Side-chain requirements of a minibinder directed at the phosphatase SixA

The target is the phosphohistidine phosphatase SixA from Pseudoalteromonas: MKKIFIMRHGQASPMCADDANRTLTSSGISEVNVMSEWLATRVSIDAVLVSPYVRAQQTLKLVKKNQKNIKLEQISTDFIPEANSTDSCDFLQALIALHPENNNWLVVAHMPLVSYLVGELCPEQMPIFDTAAIACIEYDDNDGLGELVGLKSLSRI

The starting design is a minibinder of 93 residues: HLTPAERRHQRHARLARILFRQARRIVEAQGLNGAEIDRLAAQQIRRYFDHEPVLQDFARTVRAIAPLLPNPLERELAERFVAAVERMGINVN

Predicted complex (target, then binder):
């Protein structure tokens, strides 16, 4: 039994042409710091997959302040805003299978992809993520299916 | 057998139904007028979408399914969502 945490990046600056380089706002930094502290009370993350987009990278950097056991960090275009959730799920499941020693996985990505990725792992589920929200999944790597056991956001802490 | 585009359309349609059901509940609970509904549509866009090509593709799905939604208020909310995206200068056709 493994755990998968799926996190939407914090609030970022408004949409603009230079989308990949948009940064977190001060509010986005604050909400990620709160959620990062909560995550650290729940789990020691040992593997991370993250979008190359700056707002996701900044979110991960803040999360890493409270996580000391990360042994694997993979940046992948399978987690950019336009990514296909089937491809995202396939990449995640392949890495889990290749790293049986890692038990607590974090994905940092974007809406709506994070909602669809939960649906790939947990059939019939499509939670909606506020910025910095974290879905918590108990994952059975024998059958490749998860159970959605929580969705935490600032409005729900 | 669904193509990748058809699967994406189905996911967008499902997310849209969830969003407009939630929006309908807000409108009914607070008794929102037309101007307030337009502000709600703009708020939903800012809250859940921050990548223009994905918003455009999602809005095209919303336009396609809007006439098929069974609840009249949800149909209106879907139409106002598309209009809000168009006011941002994003082509939904």
């Amino acid at each position: 039994m493994k755990k998968i945490f799926i996190m939407r990046h914090g609030q970022a600056s408004p949409m603009c042409a230079d989308d990949a380089n948009r940064t977190l706002t001060s509010s986005g930094i604050s909400e990620v710091n709160v959620m990062s502290e909560w995550l650290a009370t729940r789990v020691s993350i040992d593997a991370v997959l993250v979008s190359p987009y700056v707002r996701a990278q900044q979110t991960l950097k803040l999360v890493k302040k409270n996580q000391k056991n990360i042994k694997l960090e993979q940046i992948s275009t399978d987690f950019i805003p336009e990514a296909n959730s089937t491809d995202s799920c396939d990449f995640l499941q392949a890495l889990i299978a290749l790293h049986p020693e890692n038990n607590n996985w974090l994905v940092v990505a974007h809406m709506p992809l994070v909602s669809y990725l939960v649906g790939e792992l947990c059939p019939e589920q499509m939670p909606i993520f506020d910025t910095a929200a974290i879905a918590c999944i108990e994952y059975d790597d024998n059958d490749g299916l998860g159970e959605l056991v929580g969705l935490k956001s600032l409005s729900r802490i | 057998h669904l193509t990748p585009a058809e699967r994406r359309h189905q996911r967008h349609a499902r997310l849209a139904r969830i969003l407009f059901r939630q929006a309908r509940r807000i409108v009914e609970a607070q008794g929102l007028n037309g101007a307030e509904i337009d502000r709600l549509a703009a708020q939903q866009i800012r809250r859940y979408f921050d990548h223009e090509p994905v918003l455009q593709d999602f809005a095209r799905t919303v336009r396609a399914i809007a006439p098929l939604l069974p609840n009249p208020l949800e149909r209106e909310l879907a139409e106002r969502f598309v209009a809000a995206v168009e006011r941002m200068g994003i082509n939904v056709n």

The site has a polar pocket, lined by target R8, H9, R22 and R55, beside a largely hydrophobic surface formed by target M111, P112, Y116, M126 and I128. Helices 1 and 2 of the starting binder meet that surface. The following loop brings binder D50 and H51 to the pocket, and helix 3 begins against target P81 and E82. All structures and effects on binding described here are computed, and none is measured.

1. The first mutant combines R11K and I18V in helix 1. Binder R11 hydrogen-bonds to target S85 and T86, lies against Y116 and forms a salt bridge with E120, while binder I18 touches target M126 and I128. Carrying both mutations, the modelled complex appears about as stable as that of the starting design, which remains the current lead. Lysine keeps the Y116 and E120 contacts without the hydrogen bonds, valine keeps the partners of isoleucine, and binder R14 leaves target E124. The lost contacts therefore seem to contribute little.

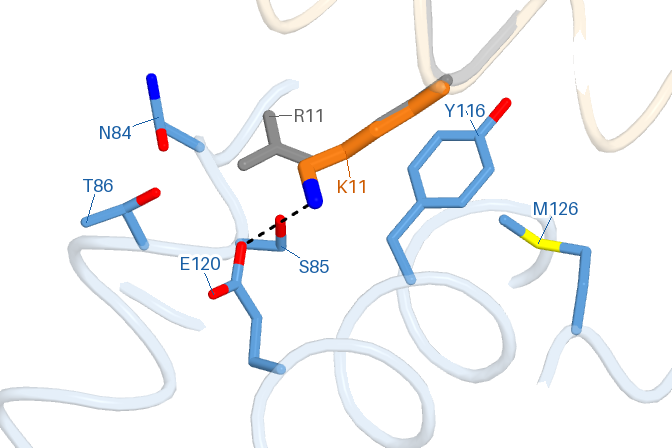
Binder R11K near target S85, T86, Y116 and E120, with the old side chain gray, the new one orange and target residues blue. Here and below, any dashes link polar atoms that lie close in one sampled model; the description keeps to bonds found in a majority of the models.

2. H51N and L69I alter binder loops. H51 hydrogen-bonds to target D19 and rests against P81 and E82, whereas binder L69 has no lasting contact with the target. The pair is predicted to be affinity-enhancing, and this mutant becomes the current lead. N51 hydrogen-bonds to both D19 and E82 of the target. Binder L15 and F49 now reach target P112, and binder D50 exchanges its salt bridges to target R22 and R55 for one to R8. Since I69 stays out of contact, the compact, polar asparagine is the likelier cause, although it is not tested alone.

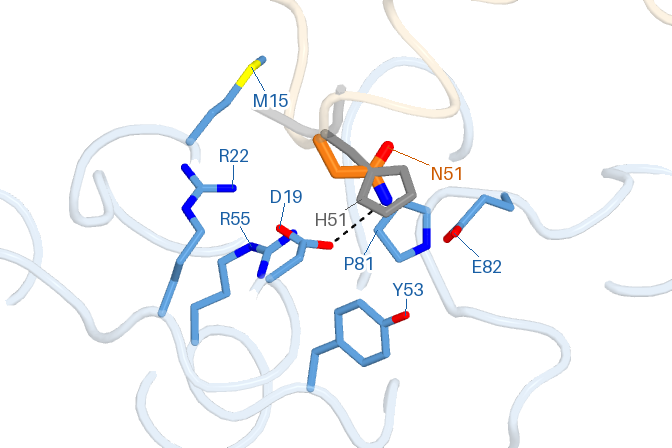
Binder H51N among target D19, R22, P81 and E82.

3. L19Q and Q22T in helix 1 accompany F49E in the loop. Binder L19 lies against target I128, which binder Q22 only grazes, and binder F49 contacts target P112. With these mutations, predicted affinity falls steeply, and the current lead stands. Q19 scarcely reaches I128, T22 makes no stable contact, and E49 meets target M15 and, through its backbone, R22. Binder R47 also loses its salt bridge to target D130. Placing polar groups opposite a hydrophobic surface plausibly explains the loss, but the individual effects cannot be separated.

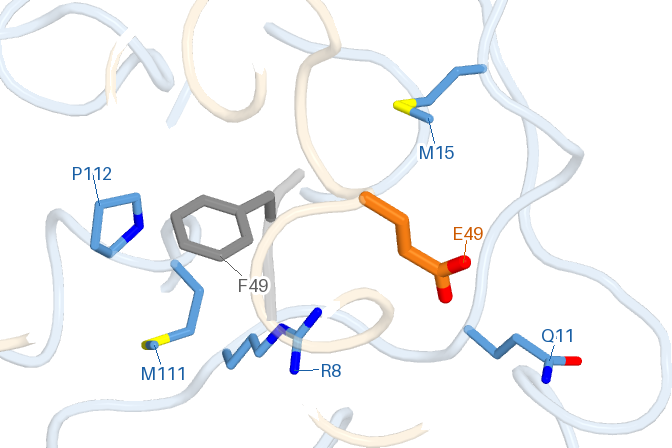
Binder F49E with target R8, M15, M111 and P112.

4. This mutant carries H12L, D50Y and F58W. Binder H12 hydrogen-bonds to target Y116, which binder F58 brushes. Binder D50 occupies the pocket, with a salt bridge to target R8 and hydrogen bonds to H9 and the M111 backbone. The mutant's computed affinity decreases greatly, and it is set aside. No reliable bound arrangement emerges, so its contacts cannot be read. A bulky, neutral tyrosine may suit the basic pocket poorly, though the other mutations could contribute.

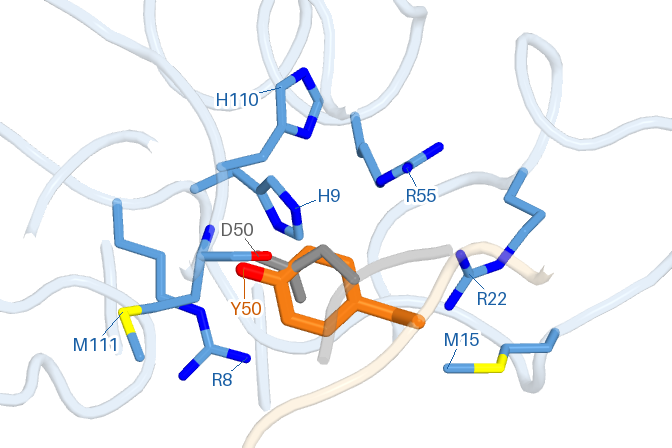
Binder D50Y, superimposed on the current lead's pose, with target R8, H9, R22 and R55.

5. L15I and Q22I both lie in helix 1. Binder L15 touches target P112, Y116, M126 and I128, and binder Q22 sits at the fringe of target I128. In the prediction, the change seems to hurt badly, and it is not retained. I15 keeps every partner except P112, while I22 remains peripheral. Binder F49 also leaves target P112, and binder D50 loses its bonds to target M111 while gaining others to R55 and H110. Branching close to the backbone at position 15 may disturb the fit around P112, although Q22I cannot be excluded.

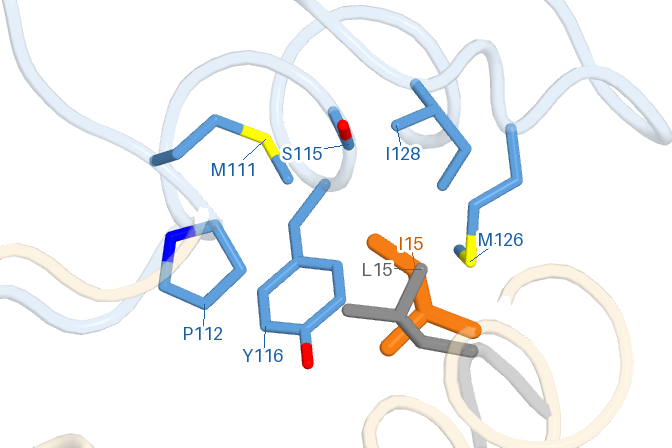
Binder L15I facing target P112, Y116, M126 and I128.

6. L19M replaces the binder leucine that meets target I128, and D50A removes the carboxylate that engages target R8 and H9. The resulting complex is expected to be far looser than that of the current lead, which is kept. M19 hardly contacts I128. A50 touches target P81 and retains a backbone hydrogen bond to R22, but its other polar interactions vanish. The inability of a methyl group to pair with the pocket's arginines probably accounts for part of the loss.

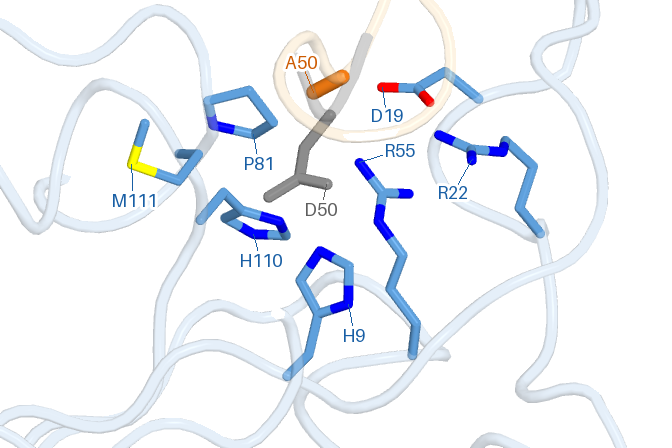
Binder D50A with target H9, R22, R55, P81 and H110.

7. D50L alone replaces the binder aspartate, held among target R8, H9, H110 and M111, with a hydrophobic residue of similar shape. Carrying D50L, the modelled complex appears much less stable than that of the current lead, and the mutation is dropped. Leucine lies against target M15 and R22 without the salt bridge or hydrogen bonds, and binder L15 loses target P112. This mutant isolates position 50 and suggests that the pocket needs charge and hydrogen bonding, for which shape is no substitute.

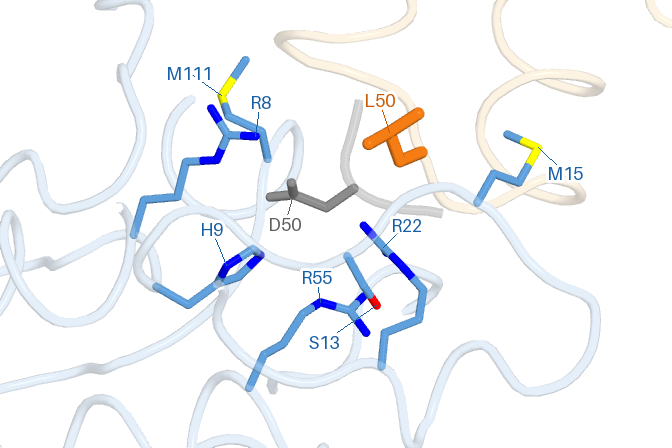
Binder D50L with target R8, H9, M15 and R22.

8. D50L recurs together with R8G in binder helix 1. Binder R8 only skims target N84, whereas binder D50 pairs with the target's own R8. The combination is predicted to be strongly affinity-reducing and is not carried forward. G8 has no persistent partner, and L50 again settles against target M15 and R22. Because D50L causes a large predicted loss by itself, little can be inferred about the glycine.

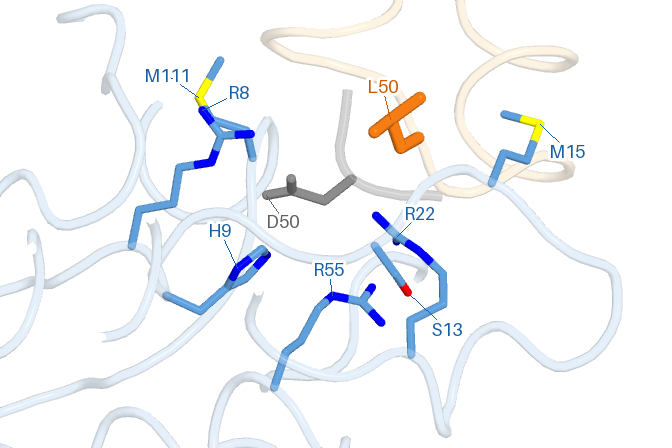
Binder D50L in the double mutant, with target R8, M15, R22 and R55.

9. R14A shortens a helix 1 arginine that touches target E124 and M126 and hydrogen-bonds to the E124 backbone. With R14A, the computed affinity rises, and this mutant becomes the current lead. Alanine still contacts M126, while binder R11 gains target G119 and gives up its hydrogen bonds to S85 and T86. These contacts do not readily explain the gain. Alanine may favor the helix and avoid the cost of ordering a long, flexible side chain.

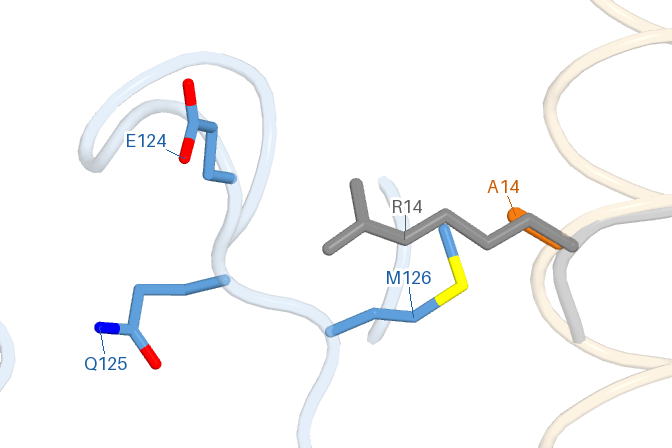
Binder R14A beside target E124, Q125 and M126.

10. H12L, L19R and E52V are introduced together. Binder H12 hydrogen-bonds to target Y116, binder L19 rests on target I128, and binder E52, in helix 3, lightly touches target M15. The mutant's predicted affinity decreases sharply, leaving the current lead unchanged. Its placement on the target is too uncertain to assign contacts. A charge beside the hydrophobic I128 and the loss of the histidine's hydrogen bond are both plausible causes.

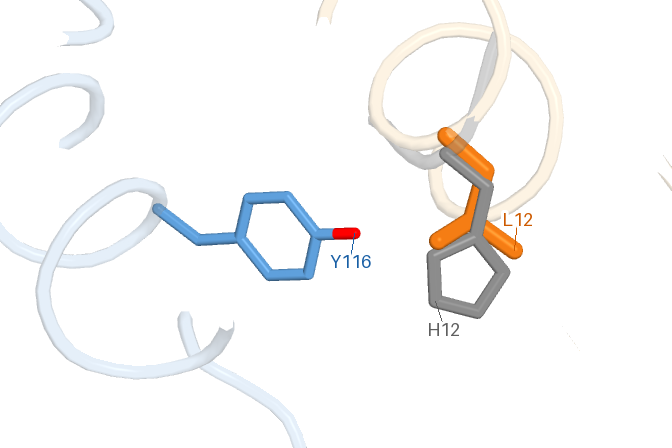
Binder H12L next to target Y116.

11. This mutant carries R7E, L15Y and E52D. Binder R7 and E52 make marginal contact with target T86 and M15, respectively, and binder L15 sits among target P112, Y116, M126 and I128. The change seems to hurt modelled binding and is not kept. E7 hydrogen-bonds to target T86, D52 stays marginal, and Y15 gains target M111 while losing I128. Tyrosine may be too large or polar for the leucine's place, or E7 may be repelled by the nearby target E120.

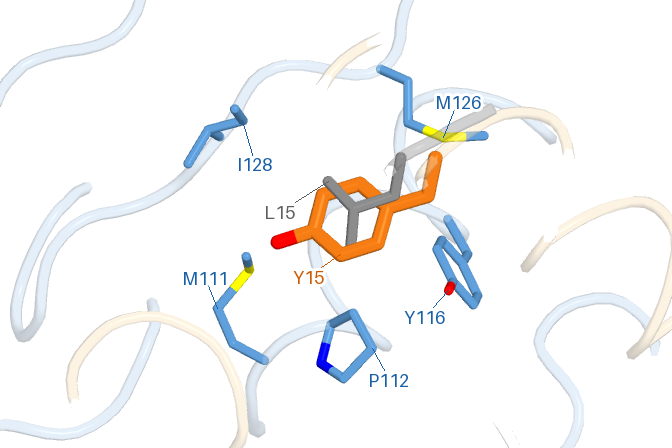
Binder L15Y with target M111, P112, Y116, M126 and I128.

12. R11L, Q30K and F58Y come next. Binder R11 touches target Y116 and G119 and forms a salt bridge with E120. Binder Q30 has no regular target partner, and binder F58 grazes target Y116. The mutant complex is predicted to be tighter, and all three mutations enter the current lead. L11 lies against Y116, K30 remains out of contact and Y58 stays peripheral. Binder D50 gains a salt bridge to target R55 and a hydrogen bond to H110, at the expense of some backbone-mediated bonds. Leucine against an aromatic ring is a reasonable source of improvement, but no mutation is isolated.

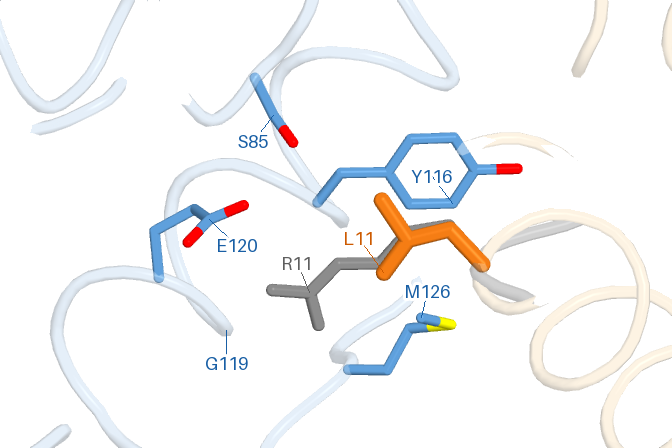
Binder R11L near target Y116, G119 and E120.

13. R7K, Y48A and D50M affect separate parts of the interface. Binder R7 now forms a salt bridge with target E120, binder Y48 in helix 2 covers target M111 and I128, and binder D50 pairs with target R8 and R55. Carrying these mutations, the computed complex appears far less stable, and the current lead stands. No dependable binding geometry is found. Loss of the carboxylate may be sufficient, as with D50L, so the cost of removing the tyrosine ring remains unknown.

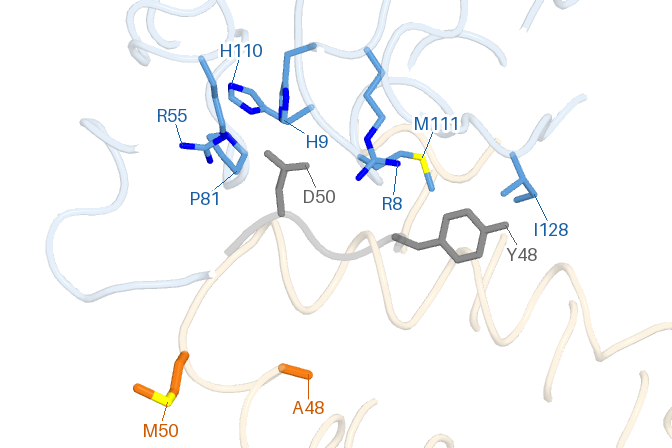
Binder D50M and Y48A, superimposed on the current lead's pose, with target R8, R55, M111 and I128.

14. R7P and L11P in helix 1 are combined with F49Y in the loop. The original binder residues contact target E120, Y116 and P112, respectively. The set is predicted to be affinity-reducing and is discarded. P7 loses the salt bridge, P11 touches target Y116 and M126, and Y49 leaves P112 for glancing contact with target M15 and M111. Proline lacks a backbone amide hydrogen and may destabilize the helix, although the lost contacts could also matter.

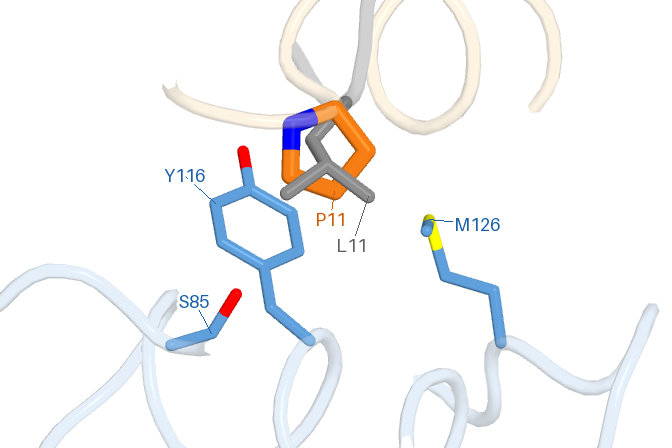
Binder L11P with target S85, Y116 and M126.

15. L11M alone replaces the binder leucine that rests on target Y116. With L11M, predicted affinity stays about where it was, and the current lead keeps leucine. Methionine contacts target Y116 and E120. Elsewhere, the backbone of binder P4 gains a hydrogen bond to target N84, and binder V54 loses target E82. Either hydrophobic side chain appears able to cover the tyrosine.

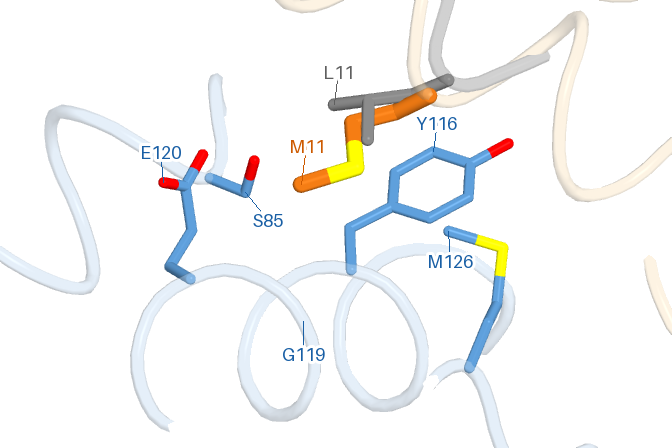
Binder L11M near target Y116, G119 and E120.

The best design overall is mutant 12, which carries R11L, R14A, Q30K, H51N, F58Y and L69I. It is predicted to bind far better than the starting design, through a confidently modelled interface. Its sequence is: HLTPAERRHQLHAALARILFRQARRIVEAKGLNGAEIDRLAAQQIRRYFDNEPVLQDYARTVRAIAPLIPNPLERELAERFVAAVERMGINVN

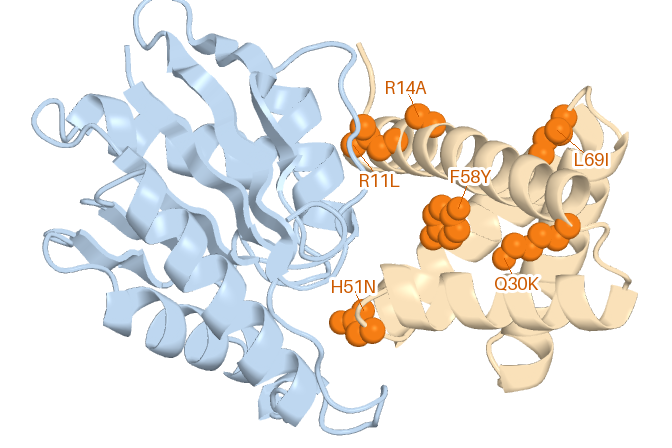
The whole final complex, with the target pale blue, the binder pale orange and side chains that differ from the start as orange spheres.

The predictions most clearly favor aspartate at binder position 50, where it meets target R8, H9, R55 and H110. Beside it, they favor a small polar amide at 51, facing target D19 and E82. The hydrophobic surface is best served by binder L15 and F49 at target P112, binder L19 at target I128, and binder Y48 at target M111 and I128, with binder H12 hydrogen-bonding to target Y116. Apart from position 50, these preferences rest on combined mutations. Single mutations show that the predictions prefer alanine to arginine at binder position 14 and accept leucine or methionine at 11. They weigh against uncharged replacements at 50 and, less certainly, against polar residues at 19 or 49, isoleucine or tyrosine at 15, leucine at 12, and proline within helix 1.